# Design review: a minibinder for a TfoX/Sxy family regulator

The target is a TfoX/Sxy family transcriptional regulator of competence genes from Cocleimonas, possibly a single domain of it.

Target sequence: MSVSAEYLAYIQDLLCDVPDVSVKAFFGGKSLRSRYRVSPEGEYQEQLEEIQFAMIIDDVLYFVVDDQSRPKYETLGMTPFEYEKKTGTVKVRKFYTAPESCFEDQDVMHEWAKEALQAASRSQ

Starting binder, 66 residues: QSEEERFLEELRANIGRFPSPEEVMRVLNEFLERLRREAGGRVSREWLRRYIILRIRVNQIIAAAQ

The binder meets the target mainly through its third helix. Binder L48, I52 and I56 form a hydrophobic stripe that covers target Y7, Y10 and F103, and binder V43 rests on target E6 from the preceding loop. Polar contacts flank the stripe: binder R45 and R57 form salt bridges with target D13 and E100, while binder Y51 and R55 hydrogen-bond to the target loop at D58 and D59.

All structures and binding outcomes here are computed predictions, with no affinity measurements behind them. Substitutions are always in the binder, and each variant is compared with the parent sequence, the best design up to that point.

## 1. L48R and R55W

Where L48R and R55W are made, predicted affinity falls sharply. No reliable pose emerges. Arginine brings charge to a position that lay against target E6 and Y10, and tryptophan replaces the side chain hydrogen-bonded to the backbone of target D58. Either could be responsible.

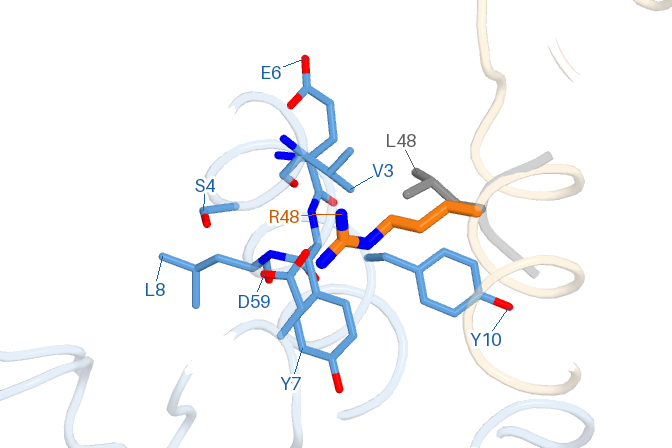
L48R overlaid on the parent's pose near target E6, Y7 and Y10, with the old side chain gray, the new one orange and target residues blue. Each close-up shows one of several predicted models, with close polar atoms joined by dashes; some don't hold up in repeat predictions, and the text doesn't count them.

## 2. I52L

Against the parent sequence, the I52L variant is predicted to bind far worse. Isoleucine sits among target Y7, Y10 and F103, whereas leucine only grazes target E6 and Y10 in a shifted pose. The two are equal in size and similarly hydrophobic, so this aromatic cluster appears sensitive to where the side chain branches.

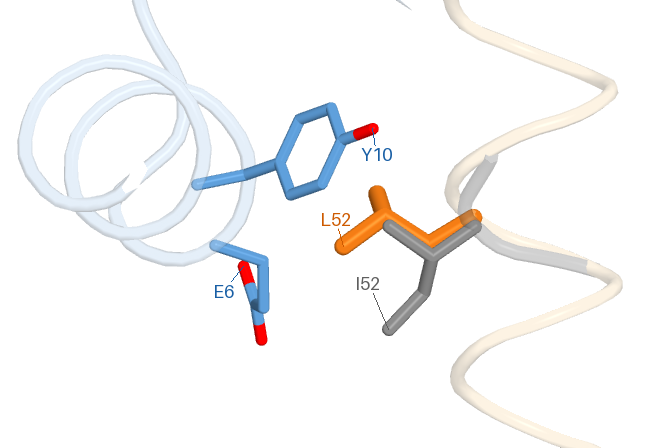
I52L near target E6 and Y10, with the old binder overlaid on the new pose.

## 3. R50I, I52F and I56V

All told, the R50I, I52F and I56V variant is expected to bind much more weakly. The binder finds no dependable placement. Binder R50 has no steady contact to lose, but phenylalanine may crowd the aromatic cluster, and valine shortens the side chain lying on target E100 and F103.

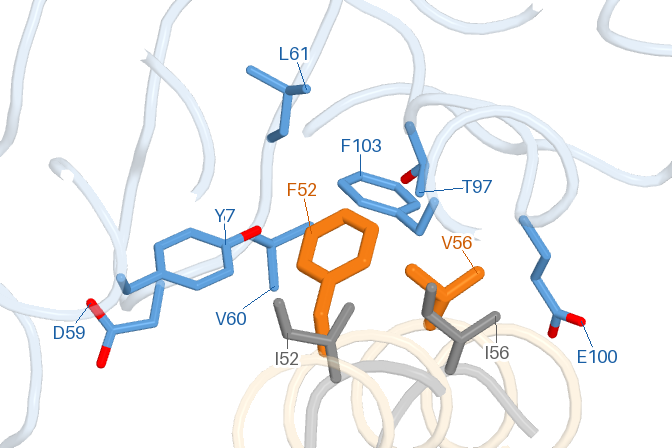
I52F and I56V with target Y7, E100 and F103.

## 4. R45F, W47M and I53Y

Assuming the binder acquires R45F, W47M and I53Y, the modelled complex is far less stable. Its geometry is uncertain. Phenylalanine cannot keep the salt bridge to target D13, and tyrosine adds bulk where isoleucine meets target E100 and E104. Binder W47 has no steady contact in this parent.

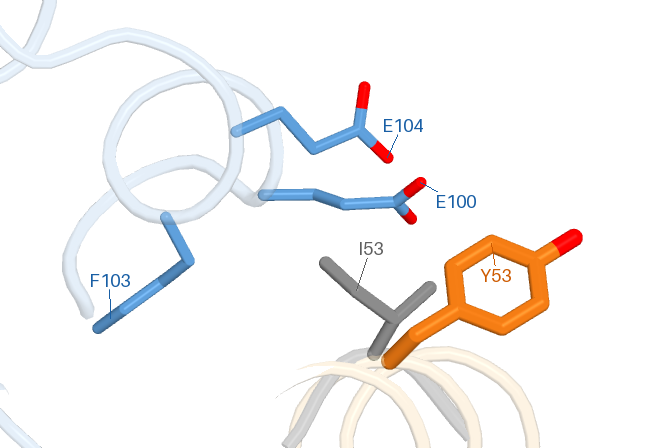
I53Y overlaid on the parent's pose beside target E100, F103 and E104.

## 5. Q60Y

With Q60Y, predicted affinity drops. Glutamine makes no consistent contact from this part of helix 3, while tyrosine reaches target M78. The added contact does not explain the decline.

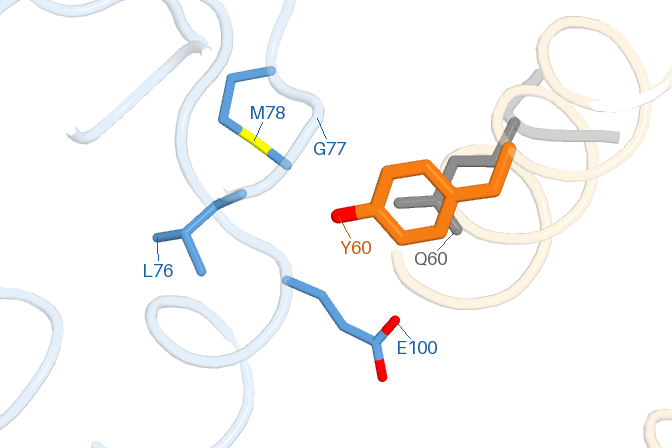
Q60Y near target L76, G77, M78 and E100.

## 6. V43A, R45K and I53P

The V43A, R45K and I53P variant is judged far worse in predicted binding. No pose can be trusted. Alanine offers target E6 less surface, and lysine keeps the charge facing target D13 but changes its geometry. Proline, which lacks a backbone NH, may also distort the main binding helix.

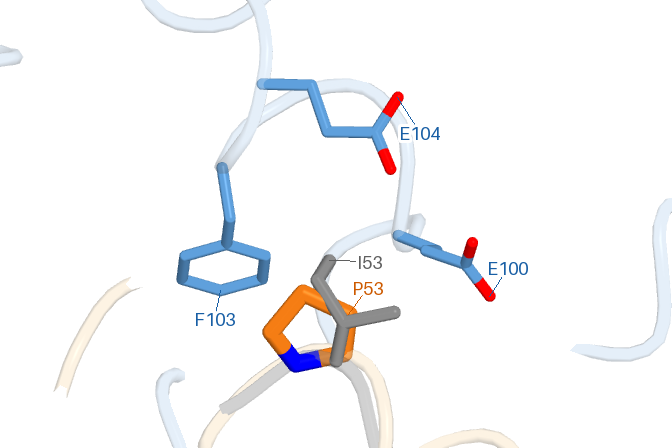
I53P overlaid on the parent's pose near target E100, F103 and E104.

## 7. L48V

The L48V variant is expected to bind the target more strongly. Valine keeps leucine's contacts with target E6 and Y10, and neighboring binder R49 now also lies against target Y10. The shorter side chain may let the helix settle more snugly around that ring. This variant becomes the parent sequence.

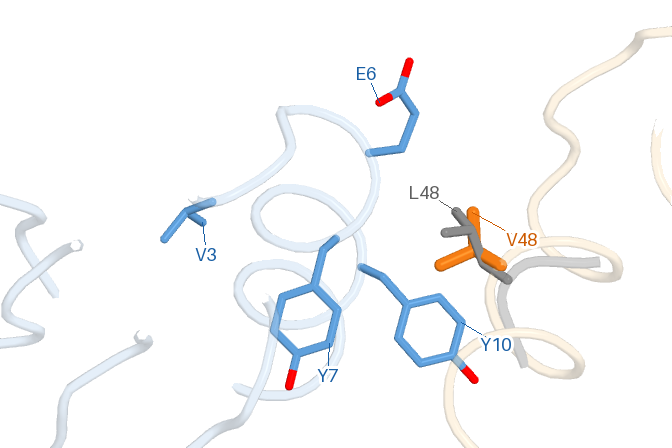
L48V with target V3, E6, Y7 and Y10.

## 8. V43A, I52F and I56M

If the binder takes on V43A, I52F and I56M, the predicted complex is much less stable. Docking becomes unreliable. All three positions stay nonpolar, but their shapes change against target E6, the aromatic cluster and E100, suggesting that hydrophobicity alone is insufficient.

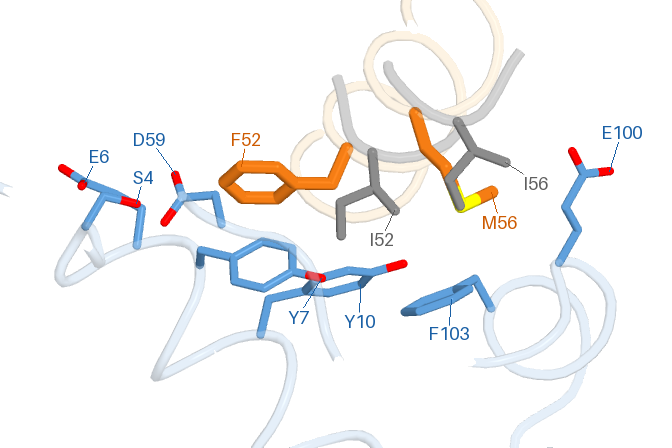
I52F and I56M among target Y7, Y10, E100 and F103.

## 9. Y51W, R55K and R57V

Where Y51W, R55K and R57V are made, computed affinity plunges. The pose is unresolved. Position 51 loses the hydroxyl suited to bonding with target D59, lysine offers fewer hydrogen-bond donors to the target D58 backbone, and valine cannot form a salt bridge with target E100. Their separate costs are unknown.

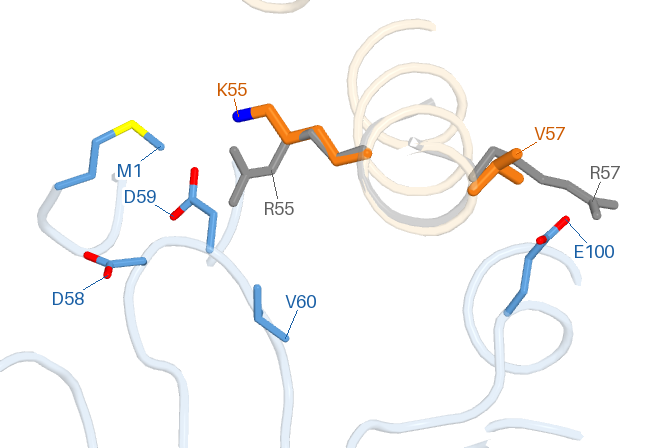
R57V and R55K overlaid on the parent's pose near target D58, D59 and E100.

## 10. R49M and I52M

Set against the parent sequence, the R49M and I52M variant has far worse predicted binding. No convincing complex forms. Both original residues touch target Y10, and flexible methionines may hold that ring less well.

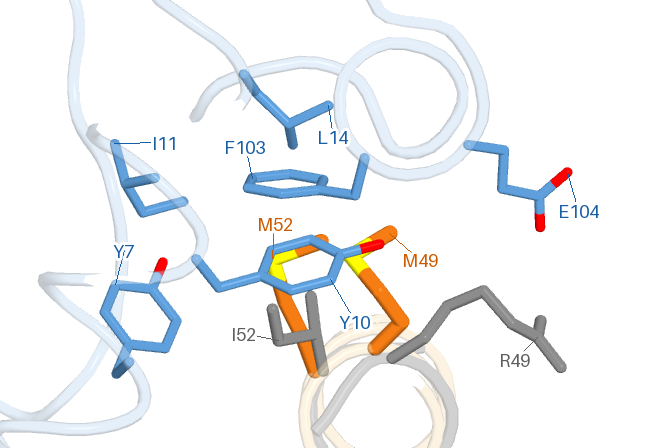
I52M and R49M overlaid on the parent's pose near target Y7, Y10 and F103.

## 11. R49N, I52V and R57K

Overall, the R49N, I52V and R57K variant is modelled as binding much more weakly. Its placement is in doubt. Asparagine has less reach toward target Y10, valine offers the aromatic cluster one carbon fewer, and lysine alters the pairing with target E100. None of these effects is isolated.

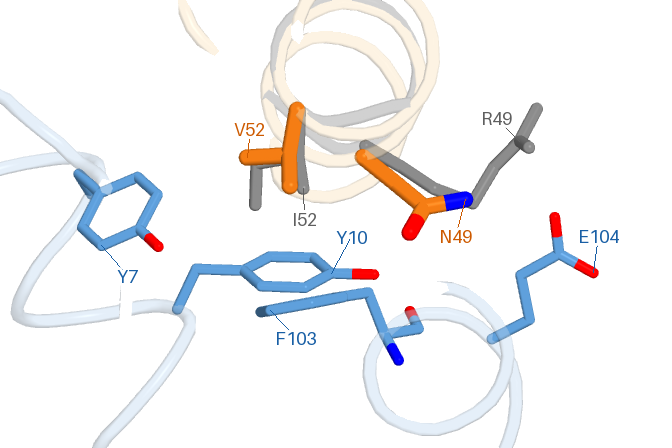
I52V and R49N overlaid on the parent's pose beside target Y7, Y10 and F103.

## 12. R55F and Q60R

Given R55F and Q60R, the complex is expected to be less stable. Phenylalanine rests on target D59 but gives up the hydrogen bond to the target D58 backbone. Arginine at 60 turns a glancing contact with target E100 into a salt bridge. That bridge may not repay the lost bond, although neither substitution is tested alone.

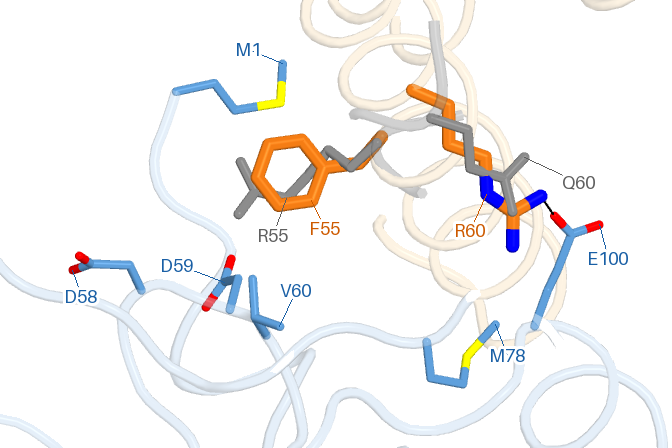
R55F and Q60R with target D58, D59 and E100.

## 13. V48W

With V48W, predicted affinity falls steeply. The binder has no well-defined pose. The space beside target E6 and Y10 accepts leucine and favors valine, so an indole ring is probably too large.

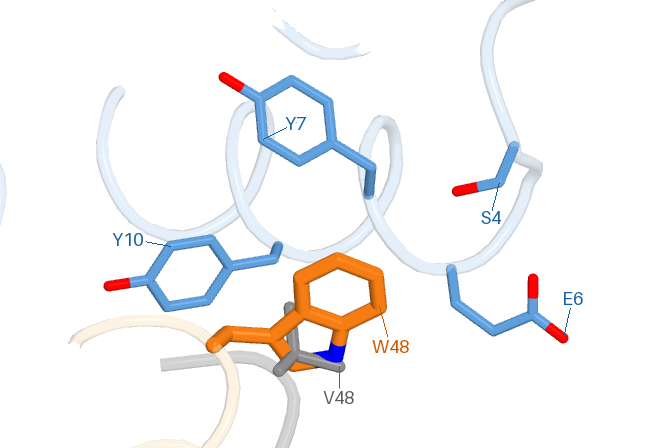
V48W near target S4, E6, Y7 and Y10.

## 14. R45H

The R45H variant's predicted binding is judged far worse than the parent's. Histidine still touches target Y10, but a hydrogen bond replaces the salt bridge with target D13. Since histidine is shorter and mostly neutral, arginine's charge and reach likely matter here.

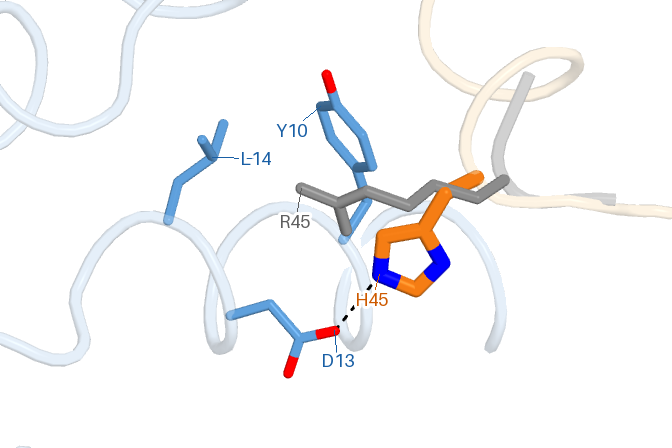
R45H beside target Y10, D13 and L14.

## 15. V24I and N29D

Taken together, V24I and N29D give a variant predicted to bind more strongly. Both lie in helix 2. Position 24 has no steady target contact before or after, and aspartate at 29 only brushes target M1, which asparagine did not consistently reach. These contacts explain little of the gain. Both substitutions enter the parent sequence.

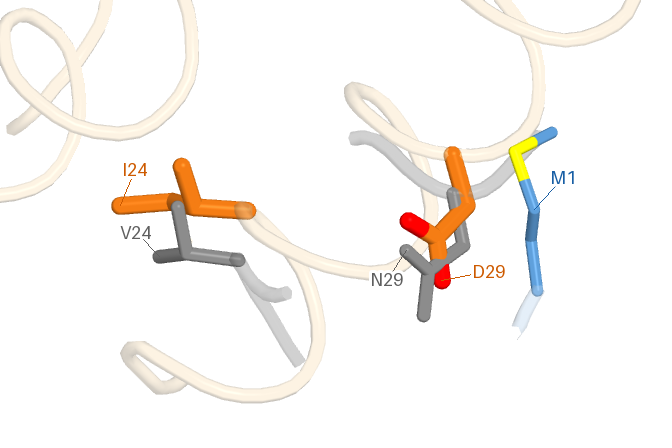
N29D and V24I, with target M1.

## 16. E10W, S44T and N59F

Assuming the binder acquires E10W, S44T and N59F, the modelled complex is more stable. Position 10 in helix 1 and position 44 in the loop remain without steady target contacts. Unlike asparagine, phenylalanine at 59 settles against target V60, while binder V48 loses touch with target E6. The new hydrophobic contact is a plausible contributor, but its effect is not isolated. All three are carried forward.

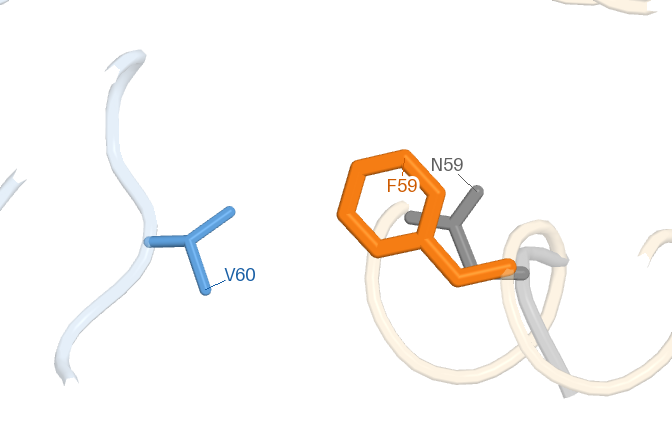
N59F beside target V60.

## 17. V48G

Where V48G is made, computed affinity drops heavily. No credible pose remains. Glycine removes the side chain against target Y10 and may loosen the helix, so the benefit of shrinking this position appears to have a limit.

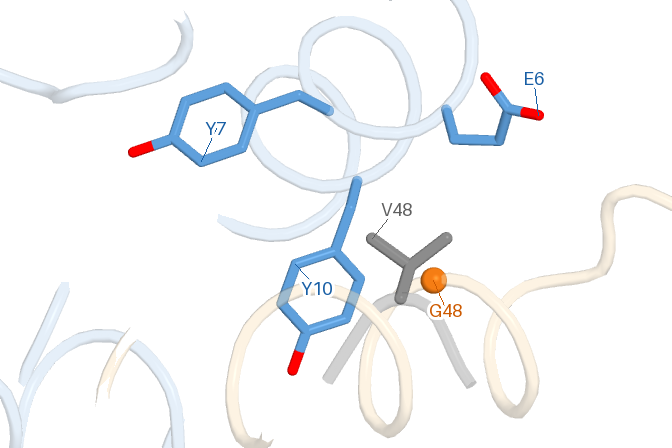
V48G near target E6, Y7 and Y10.

## 18. R45M, W47Y and I53Y

Compared with the parent sequence, the R45M, W47Y and I53Y variant is predicted to bind far worse. Its orientation is undetermined. Methionine cannot pair with the charge of target D13. Binder W47, which by now covers target M1 and V3, gives way to a smaller ring, and position 53 gains bulk against target E100 and E104. Any of these could contribute.

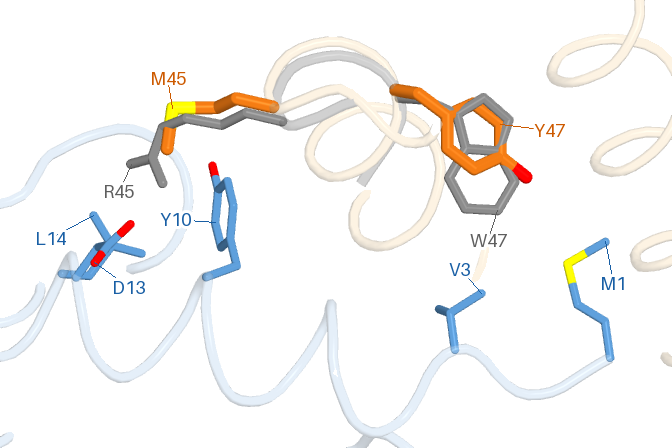
R45M and W47Y overlaid on the parent's pose near target M1, V3, Y10 and D13.

## The resulting design

The best design is variant 16, carrying E10W, V24I, N29D, S44T, L48V and N59F. It is predicted to bind far better than the starting binder, with a confidently modelled interface.

Final sequence: QSEEERFLEWLRANIGRFPSPEEIMRVLDEFLERLRREAGGRVTREWVRRYIILRIRVFQIIAAAQ

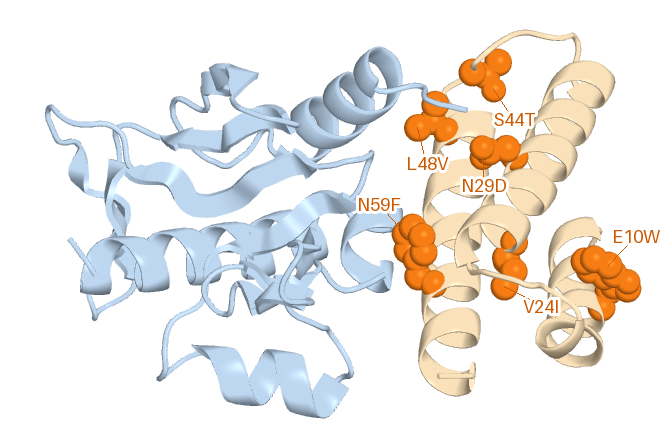
The whole final complex, with the target pale blue, the binder pale orange and side chains that differ from the start as orange spheres.

## What this target wants

The predictions favor a helix closely fitted to target Y7, Y10 and F103. Keep isoleucine at binder position 52, since even leucine fares far worse, and valine at 48, avoiding both tryptophan and glycine. Binder I53 and I56 extend the packing across target E100, E104 and F103. Every variant altering them fares poorly, though always alongside other substitutions.

Around this core, the predictions favor arginines and hydrogen-bond donors facing the target's acidic residues. The clearest case is binder R45 with target D13. Binder R57 with target E100, R55 with the target D58 backbone and Y51 with target D59 are supported only by combined substitutions.

At the edges, the final model places binder V43 on target E6, R49 on target Y10, W47 and Y51 over target M1 and V3, and F59 on target V60. Binder D29 hydrogen-bonds to the backbone of target M1, and binder E33 also touches that residue. The periphery appears to have more room for change than the core, but an extra contact is not enough in itself: both variants that add one at position 60 are predicted to bind more weakly.